# Mutating a minibinder against a thiamine-binding protein domain

The target was a thiamine-binding protein domain-containing protein from Thermodesulfobacteriota, possibly a single domain of it: MSCVATFSLFPLERPDQGSFAPYVARTIEIVRESGLPHELGAMGTVLEGEFDEIMATIKRCHDDMRKGCGRVYLNLTVDSRSGGAGRMRDKVESVGELLK

The starting minibinder had 94 residues: GEVLYRLDIEAERDADGDVEVVEVLRDANGNVLEERPFRIPEKDDDGDEPPFQVADAQAQHFAQMAEYMGYVITLEYRVDDDGNVYVTMTIRSQ

In silico complex, binder last:
């Protein structure tokens, strides 16, 4: 079973008023460490994989951000169905053409 | 470089006190590619205008994502007399 998810995660309350760059960099690092097929996008990051793998990755991103931020916002959509590899490319082309 | 996309973020406080947000992604010709409305519950005791804080957080996050990917970003902000916030993010190639 394969899923394609799109998520964006950002802090609404930060301990300082500094740049968002460290939070963005850490989220990207966690996604890359997951080994899952992914595509970065301005409005969200696309992940492909098993539901549990995707959710574990997103949970790591959330939990890590919450260590330093009092409030975070997660926007998440999941398309979960039977299917083989390659679905992410089709979804990214319809949603995230911005970043190609 | 060349303008590839524009992302418009509009934020306002609704009658219930939540922040209502609409994000619209357009290509260089102005065609809508994606529209994403959503609502963020908001704390009333913040000293700043909540719609601005929400729109700015989203805009800064998206800009950092796009810059990390190698794009050149320009942000333009406008706040109207009612406190509604409009942010335009112009995304260009290097």
């Amino acid at each position: 079973m394969s899923c394609v998810a799109t998520f964006s995660l950002f802090p609404l309350e930060r301990p300082d008023q500094g740049s968002f760059a460290p939070y963005v960099a850490r989220t990207i690092e966690i996604v890359r460490e997951s080994g899952l097929p992914h595509e970065l996008g301005a409005m969200g990051t696309v992940l492909e994989g098993e539901f549990d793998e995707i959710m574990a990755t997103i949970k790591r991103c959330h939990d890590d951000m919450r260590k330093g931020c009092g409030r975070v916002y997660l926007n998440l959509t999941v398309d979960s169905r039977s299917g083989g590899a390659g679905r992410m490319r089709d979804k990214v082309e319809s949603v995230g053409e911005l970043l190609k | 470089g060349e303008v590839l996309y524009r992302l418009d973020i509009e934020a306002e406080r609704d009658a219930d006190g939540d922040v209502e947000v609409v994000e619209v992604l357009r290509d260089a010709n102005g065609n809508v590619l994606e529209e994403r409305p959503f609502r963020i519950p908001e704390k009333d005791d913040d000293g700043d205008e909540p719609p601005f804080q929400v729109a700015d957080a989203q805009a800064q996050h998206f800009a950092q994502m796009a810059e990390y990917m190698g794009y050149v970003i320009t942000l333009e902000y406008r706040v109207d007399d009612d406190g509604n916030v409009y942010v335009t993010m112009t995304i260009r190639s290097q």

The site spanned target strands (Phe10, Leu12, Arg71, Tyr73), a helical face (Phe20, Val24, Ile28) and a loop (Leu40 to Met43). The binder met it mainly with its first helix and third strand. Every structure here, like every gain, loss or tie in binding, was estimated by computation rather than measured. Each candidate was made by mutating the best binder so far, the incumbent.

## K43A

The binder's Lys43 sat in a loop, making no lasting contact with the target. Once K43A was made, the predicted interaction was preserved, and the starting design stayed the incumbent. Alanine made no lasting contact either, so there was probably little to lose.

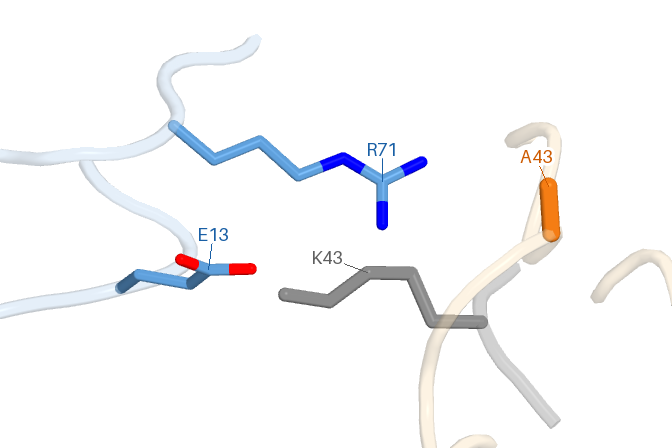
K43A, with the old side chain in gray, the new one in orange, and target Glu13 and Arg71 in blue. Only one of the repeated predictions is pictured each time, with dashes for its possible hydrogen bonds; the text counts only contacts that most of the models share.

## Q58I

Gln58, in the binder's first helix, lay against target Phe10. The computed estimate was that Q58I strengthened binding, and it became the incumbent. Isoleucine met the same ring, which likely favored a hydrocarbon over a polar amide. Elsewhere, binder Glu34 reached target Met43, binder Phe38 reached target Phe10, and the backbone of binder Arg39 hydrogen-bonded to target Tyr73.

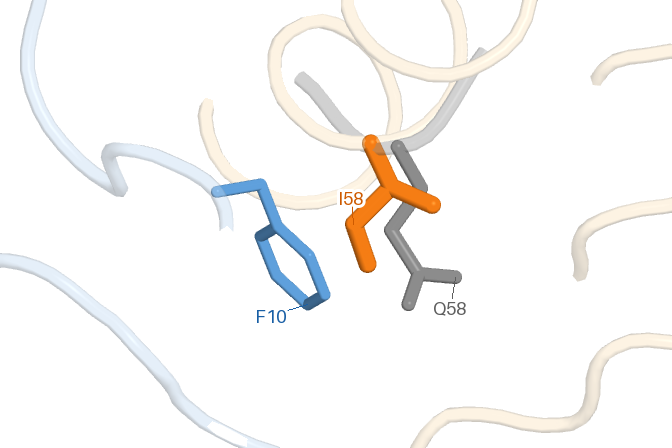
Q58I beside target Phe10.

## F38L

Phe38, on the binder's third strand, touched target Phe10 and Tyr73. The F38L variant's predicted affinity was maintained, so the incumbent stood. Leucine leaned on target Asn75 instead, suggesting that the aromatic contacts were dispensable.

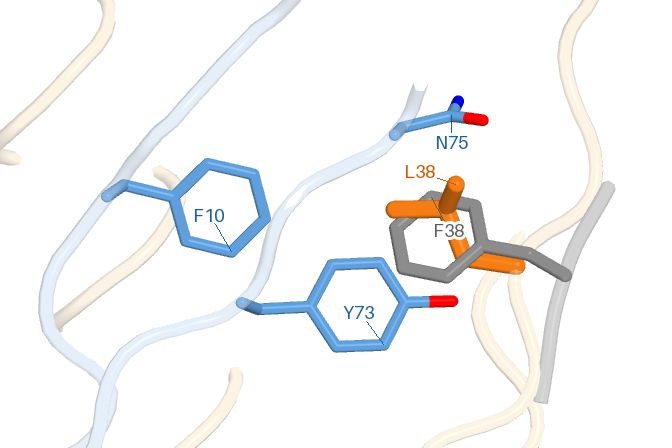
F38L with target Phe10, Tyr73 and Asn75.

## R36L+I40R

On that same strand, Arg36 rested against target Met43 and hydrogen-bonded to its backbone and to target Ser8, while binder Ile40 met target Leu12 and Tyr73. With R36L+I40R present, the modelled hold loosened greatly, and the pair was rejected.

No reliable binding pose emerged, leaving the new contacts unknown. Leucine cannot make arginine's side-chain hydrogen bonds, and Arg40 may have put charge on a greasy patch, but neither mutation could be blamed alone.

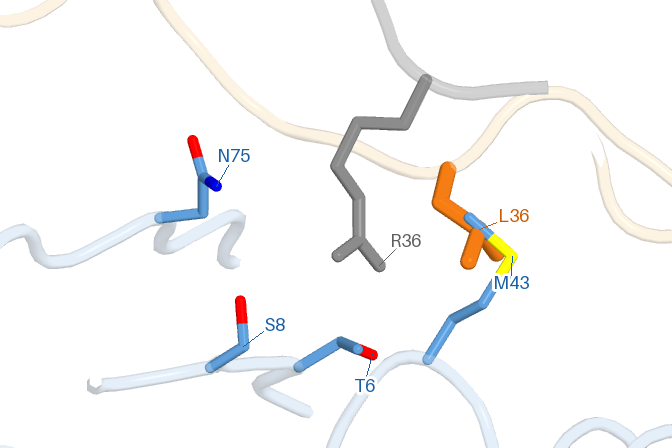
R36L, overlaid on the earlier design's pose, with target Thr6, Ser8, Met43 and Asn75.

## I40V+I58L

The binder's Ile40 touched target Leu12 and Tyr73, and its Ile58 touched target Phe10. Judged against the incumbent, the I40V+I58L variant's predicted hold was neither firmer nor looser, and it was not kept. Both replacements retained their partners, probably because both remained aliphatic and of similar size.

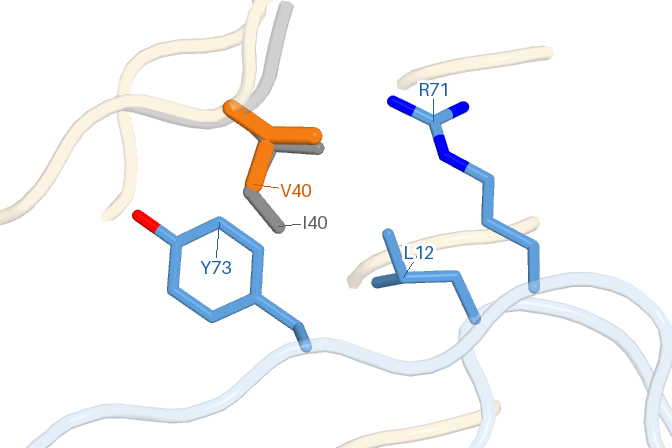
I40V from the double mutant, with target Leu12, Arg71 and Tyr73.

## I40V

This candidate changed only Ile40, the strand residue facing target Leu12 and Tyr73. Once I40V was made, the computed interaction stayed as in the incumbent, which kept its place. Valine reached both partners despite being a carbon shorter. Read with the previous candidate, this implied that I58L was roughly neutral too.

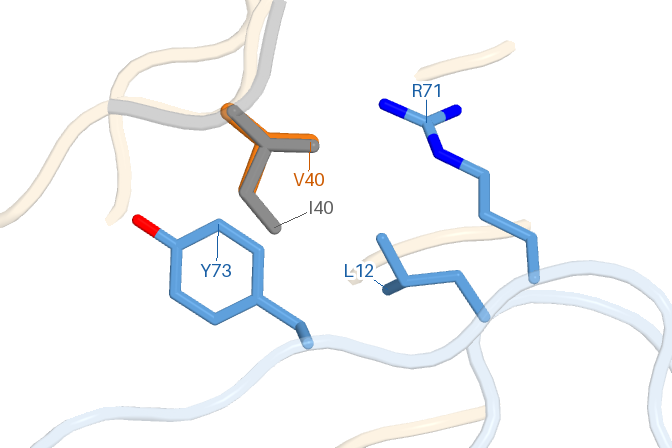
I40V alone, with target Leu12, Arg71 and Tyr73.

## F38P

Phe38, the binder's strand contact with target Phe10 and Tyr73, was changed to proline. The prediction was that F38P weakened binding, and it was dropped.

Proline only grazed target Asn75, and the salt bridge to target Arg71 passed from binder Glu42 to Glu49. Since leucine had been tolerated, the likelier problem was the backbone: proline lacks an amide hydrogen and fits poorly within a strand.

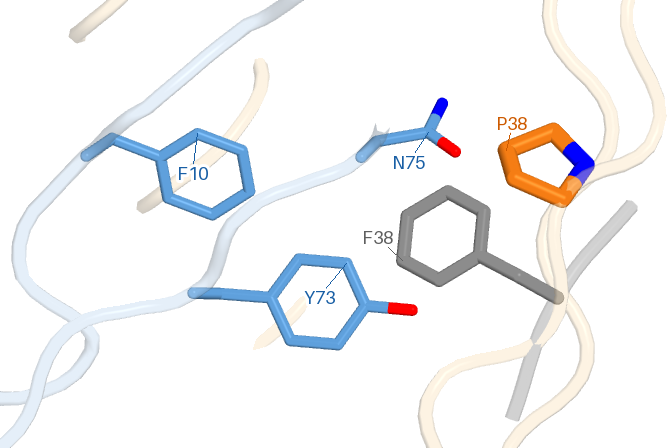
F38P with target Phe10, Tyr73 and Asn75.

## R39Y

Arg39, next along the binder's strand, hydrogen-bonded to target Tyr73 through its backbone. The R39Y variant's computed affinity was maintained, leaving the incumbent in place. Tyrosine kept the bond, which presumably needed no particular side chain.

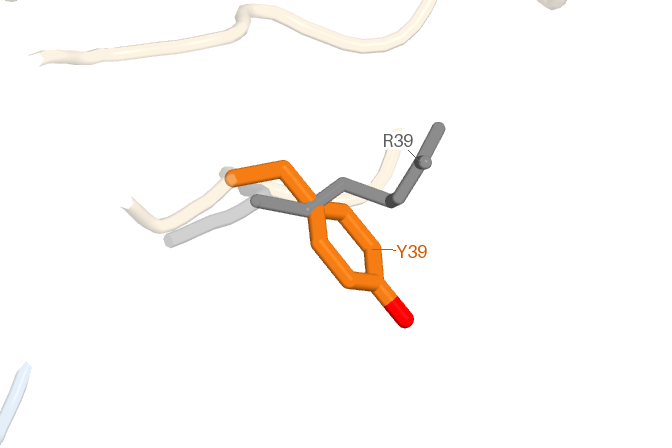
R39Y, with no target residue near enough to draw.

## R39K

Lysine offered the same charge as Arg39, whose link to target Tyr73 ran through the main chain. With R39K present, the binder's grip was predicted to hold, and arginine stayed. Lysine only brushed target Tyr73, so even the hydrogen bond seemed not to be decisive.

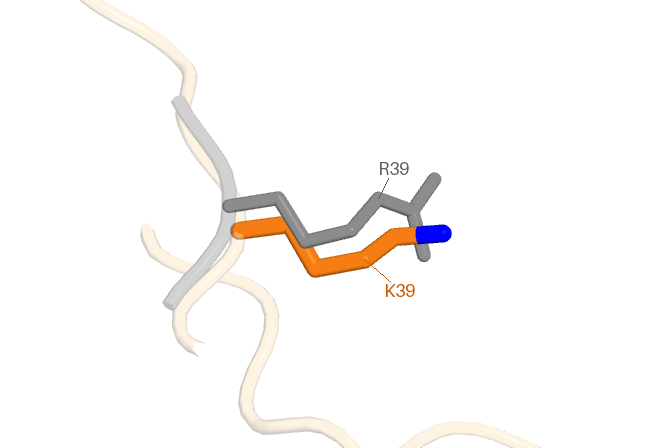
R39K, with no target residue within drawing range.

## R39M+Y68F

Besides Arg39 and its backbone bond, this candidate involved Tyr68, which lay in the binder's first helix against target Ile28, Arg32 and Leu40. Compared with the incumbent, the modelled hold of R39M+Y68F was no firmer or looser, and neither mutation was carried forward. Both positions kept their contacts, suggesting that the ring at 68 mattered more than its hydroxyl at this stage.

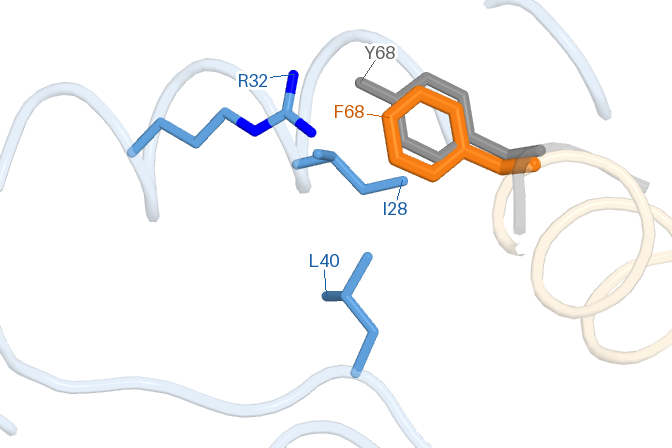
Y68F with target Ile28, Arg32 and Leu40.

## Q64A

Gln64, in the binder's first helix, touched target Ala21 and Val24. Once Q64A was made, the predicted interaction was strengthened, and the mutation joined Q58I in the incumbent.

Alanine sat against target Phe20 and Val24, and binder Tyr68 gained contact with target Ala25. A small, helix-favoring residue probably fitted this nonpolar face better than a long polar one.

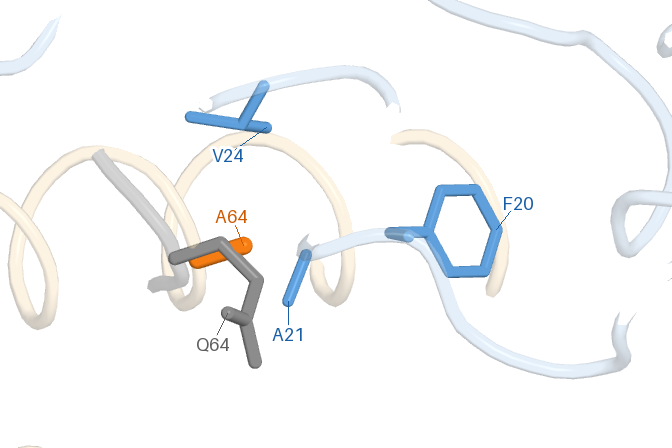
Q64A with target Phe20, Ala21 and Val24.

## R36Y+Y68M

Binder Arg36 lay against target Met43 and bonded to its backbone. Binder Tyr68 now touched target Ala25, Ile28 and Arg32, hydrogen-bonding to the last. The computed verdict was that R36Y+Y68M weakened binding sharply, so the incumbent stood.

Tyr36 still touched target Met43, and Met68 spread over target Ala21, Val24, Ala25 and Ile28, but both hydrogen bonds were gone. Either loss could have mattered, although this was the second steep fall involving Arg36.

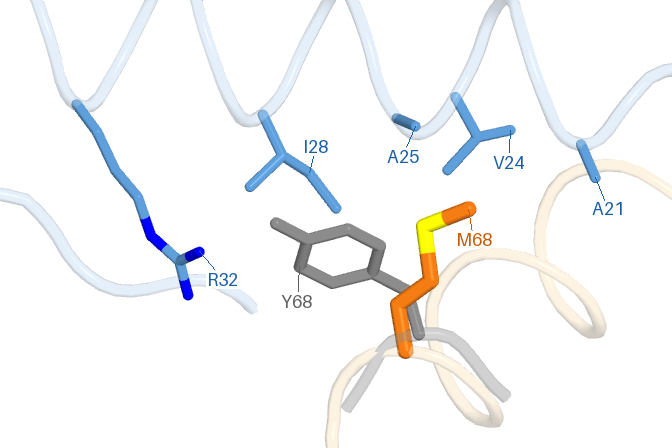
Y68M with target Ala21, Val24, Ala25, Ile28 and Arg32.

## Q60M+F62W

In the binder's first helix, Gln60 met target Phe20, and Phe62 met target Ser8 and Met43. The Q60M+F62W variant's predicted affinity decreased, and it was set aside.

Met60 added target Arg14, and Trp62 added target Ala42 and Gly44, while binder Met69 lost target Gly41. The bulky indole may have crowded the target's loop, though its effect was not separated from methionine's.

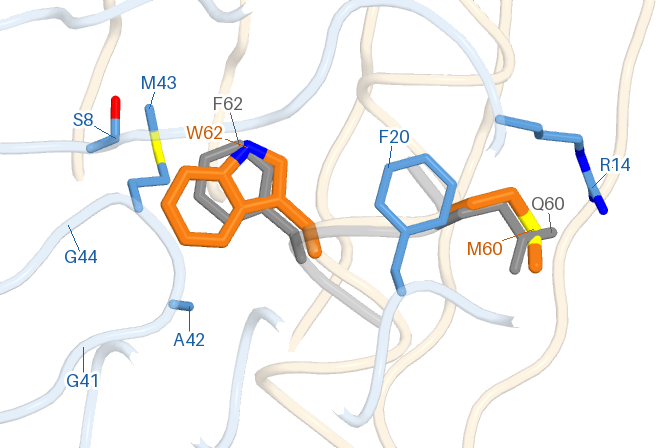
F62W and Q60M with target Ser8, Arg14, Phe20 and Gly41 through Gly44.

## E42P

Glu42, in a binder loop, formed a salt bridge with target Arg71. With E42P present, the modelled grip held steady, and the incumbent was unchanged. Proline scarcely reached that arginine, but binder Glu49 took over the bridge, and binder Lys43 paired with target Glu13. The loop's other charges may have compensated.

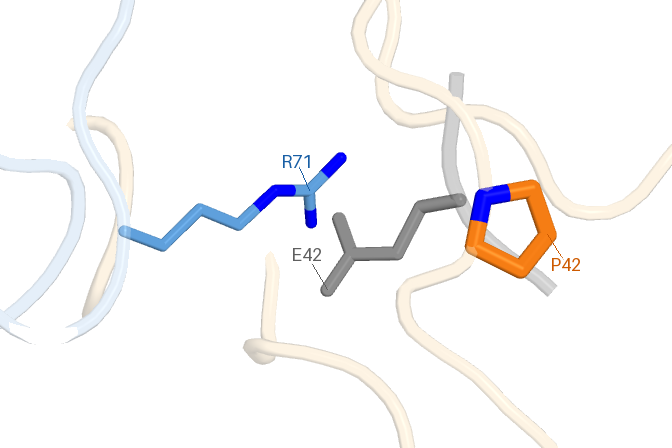
E42P beside target Arg71.

## E49L+F62N

Glu49, in the binder's loop, had no stable partner in the incumbent, while helical Phe62 touched target Ser8 and Met43. Judged against the incumbent, the E49L+F62N variant's predicted hold was firmer, and both mutations were carried forward.

Leu49 found target Leu12, Asn62 settled against target Ala42, and binder Gln53 hydrogen-bonded to the backbone of target Leu12. Among the losses was a salt bridge from binder Asp56 to target Arg14. A new hydrophobic contact, less bulk beside the target's loop, or both could explain the gain.

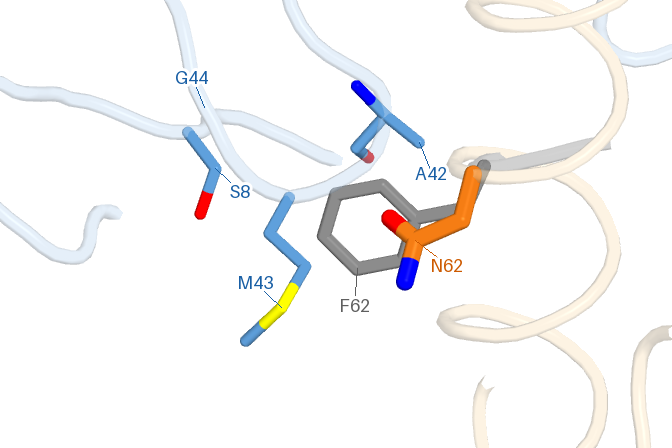
F62N with target Ser8, Ala42, Met43 and Gly44.

## E23Q+F38S

Glu23, on the binder's second strand, touched target Met43, and binder Phe38 now lay against target Tyr73 and Asn75. Once E23Q+F38S was made, the computed interaction was preserved, and the incumbent remained. Gln23 kept its contact without the charge, while Ser38 only skimmed its partners, again suggesting that a large side chain at 38 was optional.

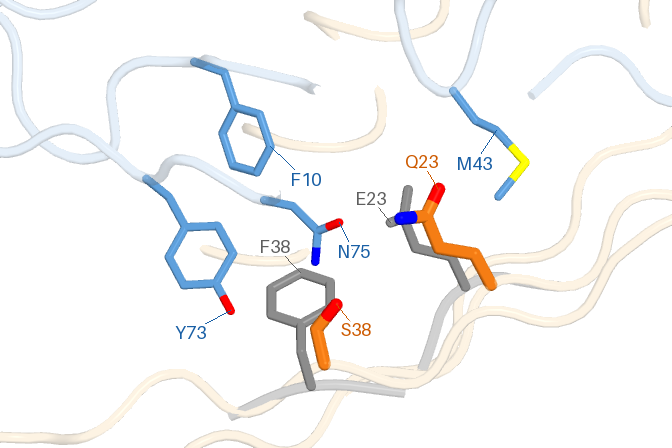
F38S and E23Q with target Phe10, Met43, Tyr73 and Asn75.

## The resulting design and what the target favored

The best design carried E49L+Q58I+F62N+Q64A and was predicted to bind far better than the start, with a confidently modelled interface.

Its sequence was: GEVLYRLDIEAERDADGDVEVVEVLRDANGNVLEERPFRIPEKDDDGDLPPFQVADAIAQHNAAMAEYMGYVITLEYRVDDDGNVYVTMTIRSQ

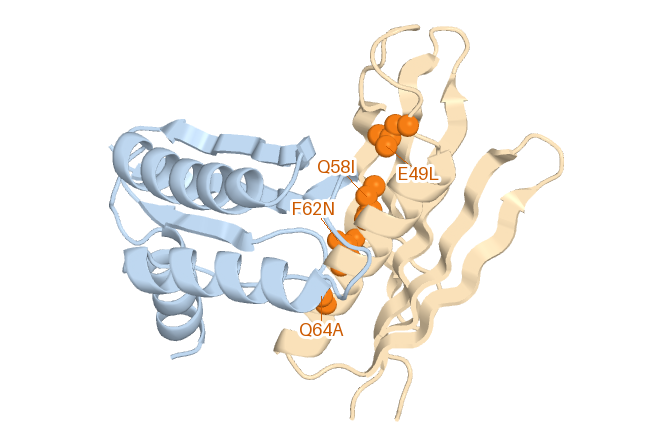
The whole final complex, with the target in pale blue, the binder in pale orange and side chains that differ from the start as orange spheres.

The predictions favored a binder helix matched to the target's nonpolar surface: isoleucine or leucine at 58 against target Phe10, and a small alanine at 64 against target Phe20 and Val24. An aromatic ring at 68 appeared to suit target Ile28 and Arg32. Leucine at 49 and asparagine at 62 were favored as a pair. Binder His61, Met65 and Met69 also lined the interface but were never varied.

On the binder's third strand, the predictions favored keeping Arg36 bonded to the backbone of target Met43, and isoleucine or valine at 40 beside target Leu12 and Tyr73. Binder positions 23, 39, 42 and 43 tolerated the replacements tried, and 38 accepted leucine or serine.

The clearest single thing to avoid was proline at 38. Replacing Arg36, or placing arginine at 40, methionine at 60 or 68, or tryptophan at 62, also accompanied weaker predicted binding, but each was tried only in a double mutant, so its own share remained uncertain.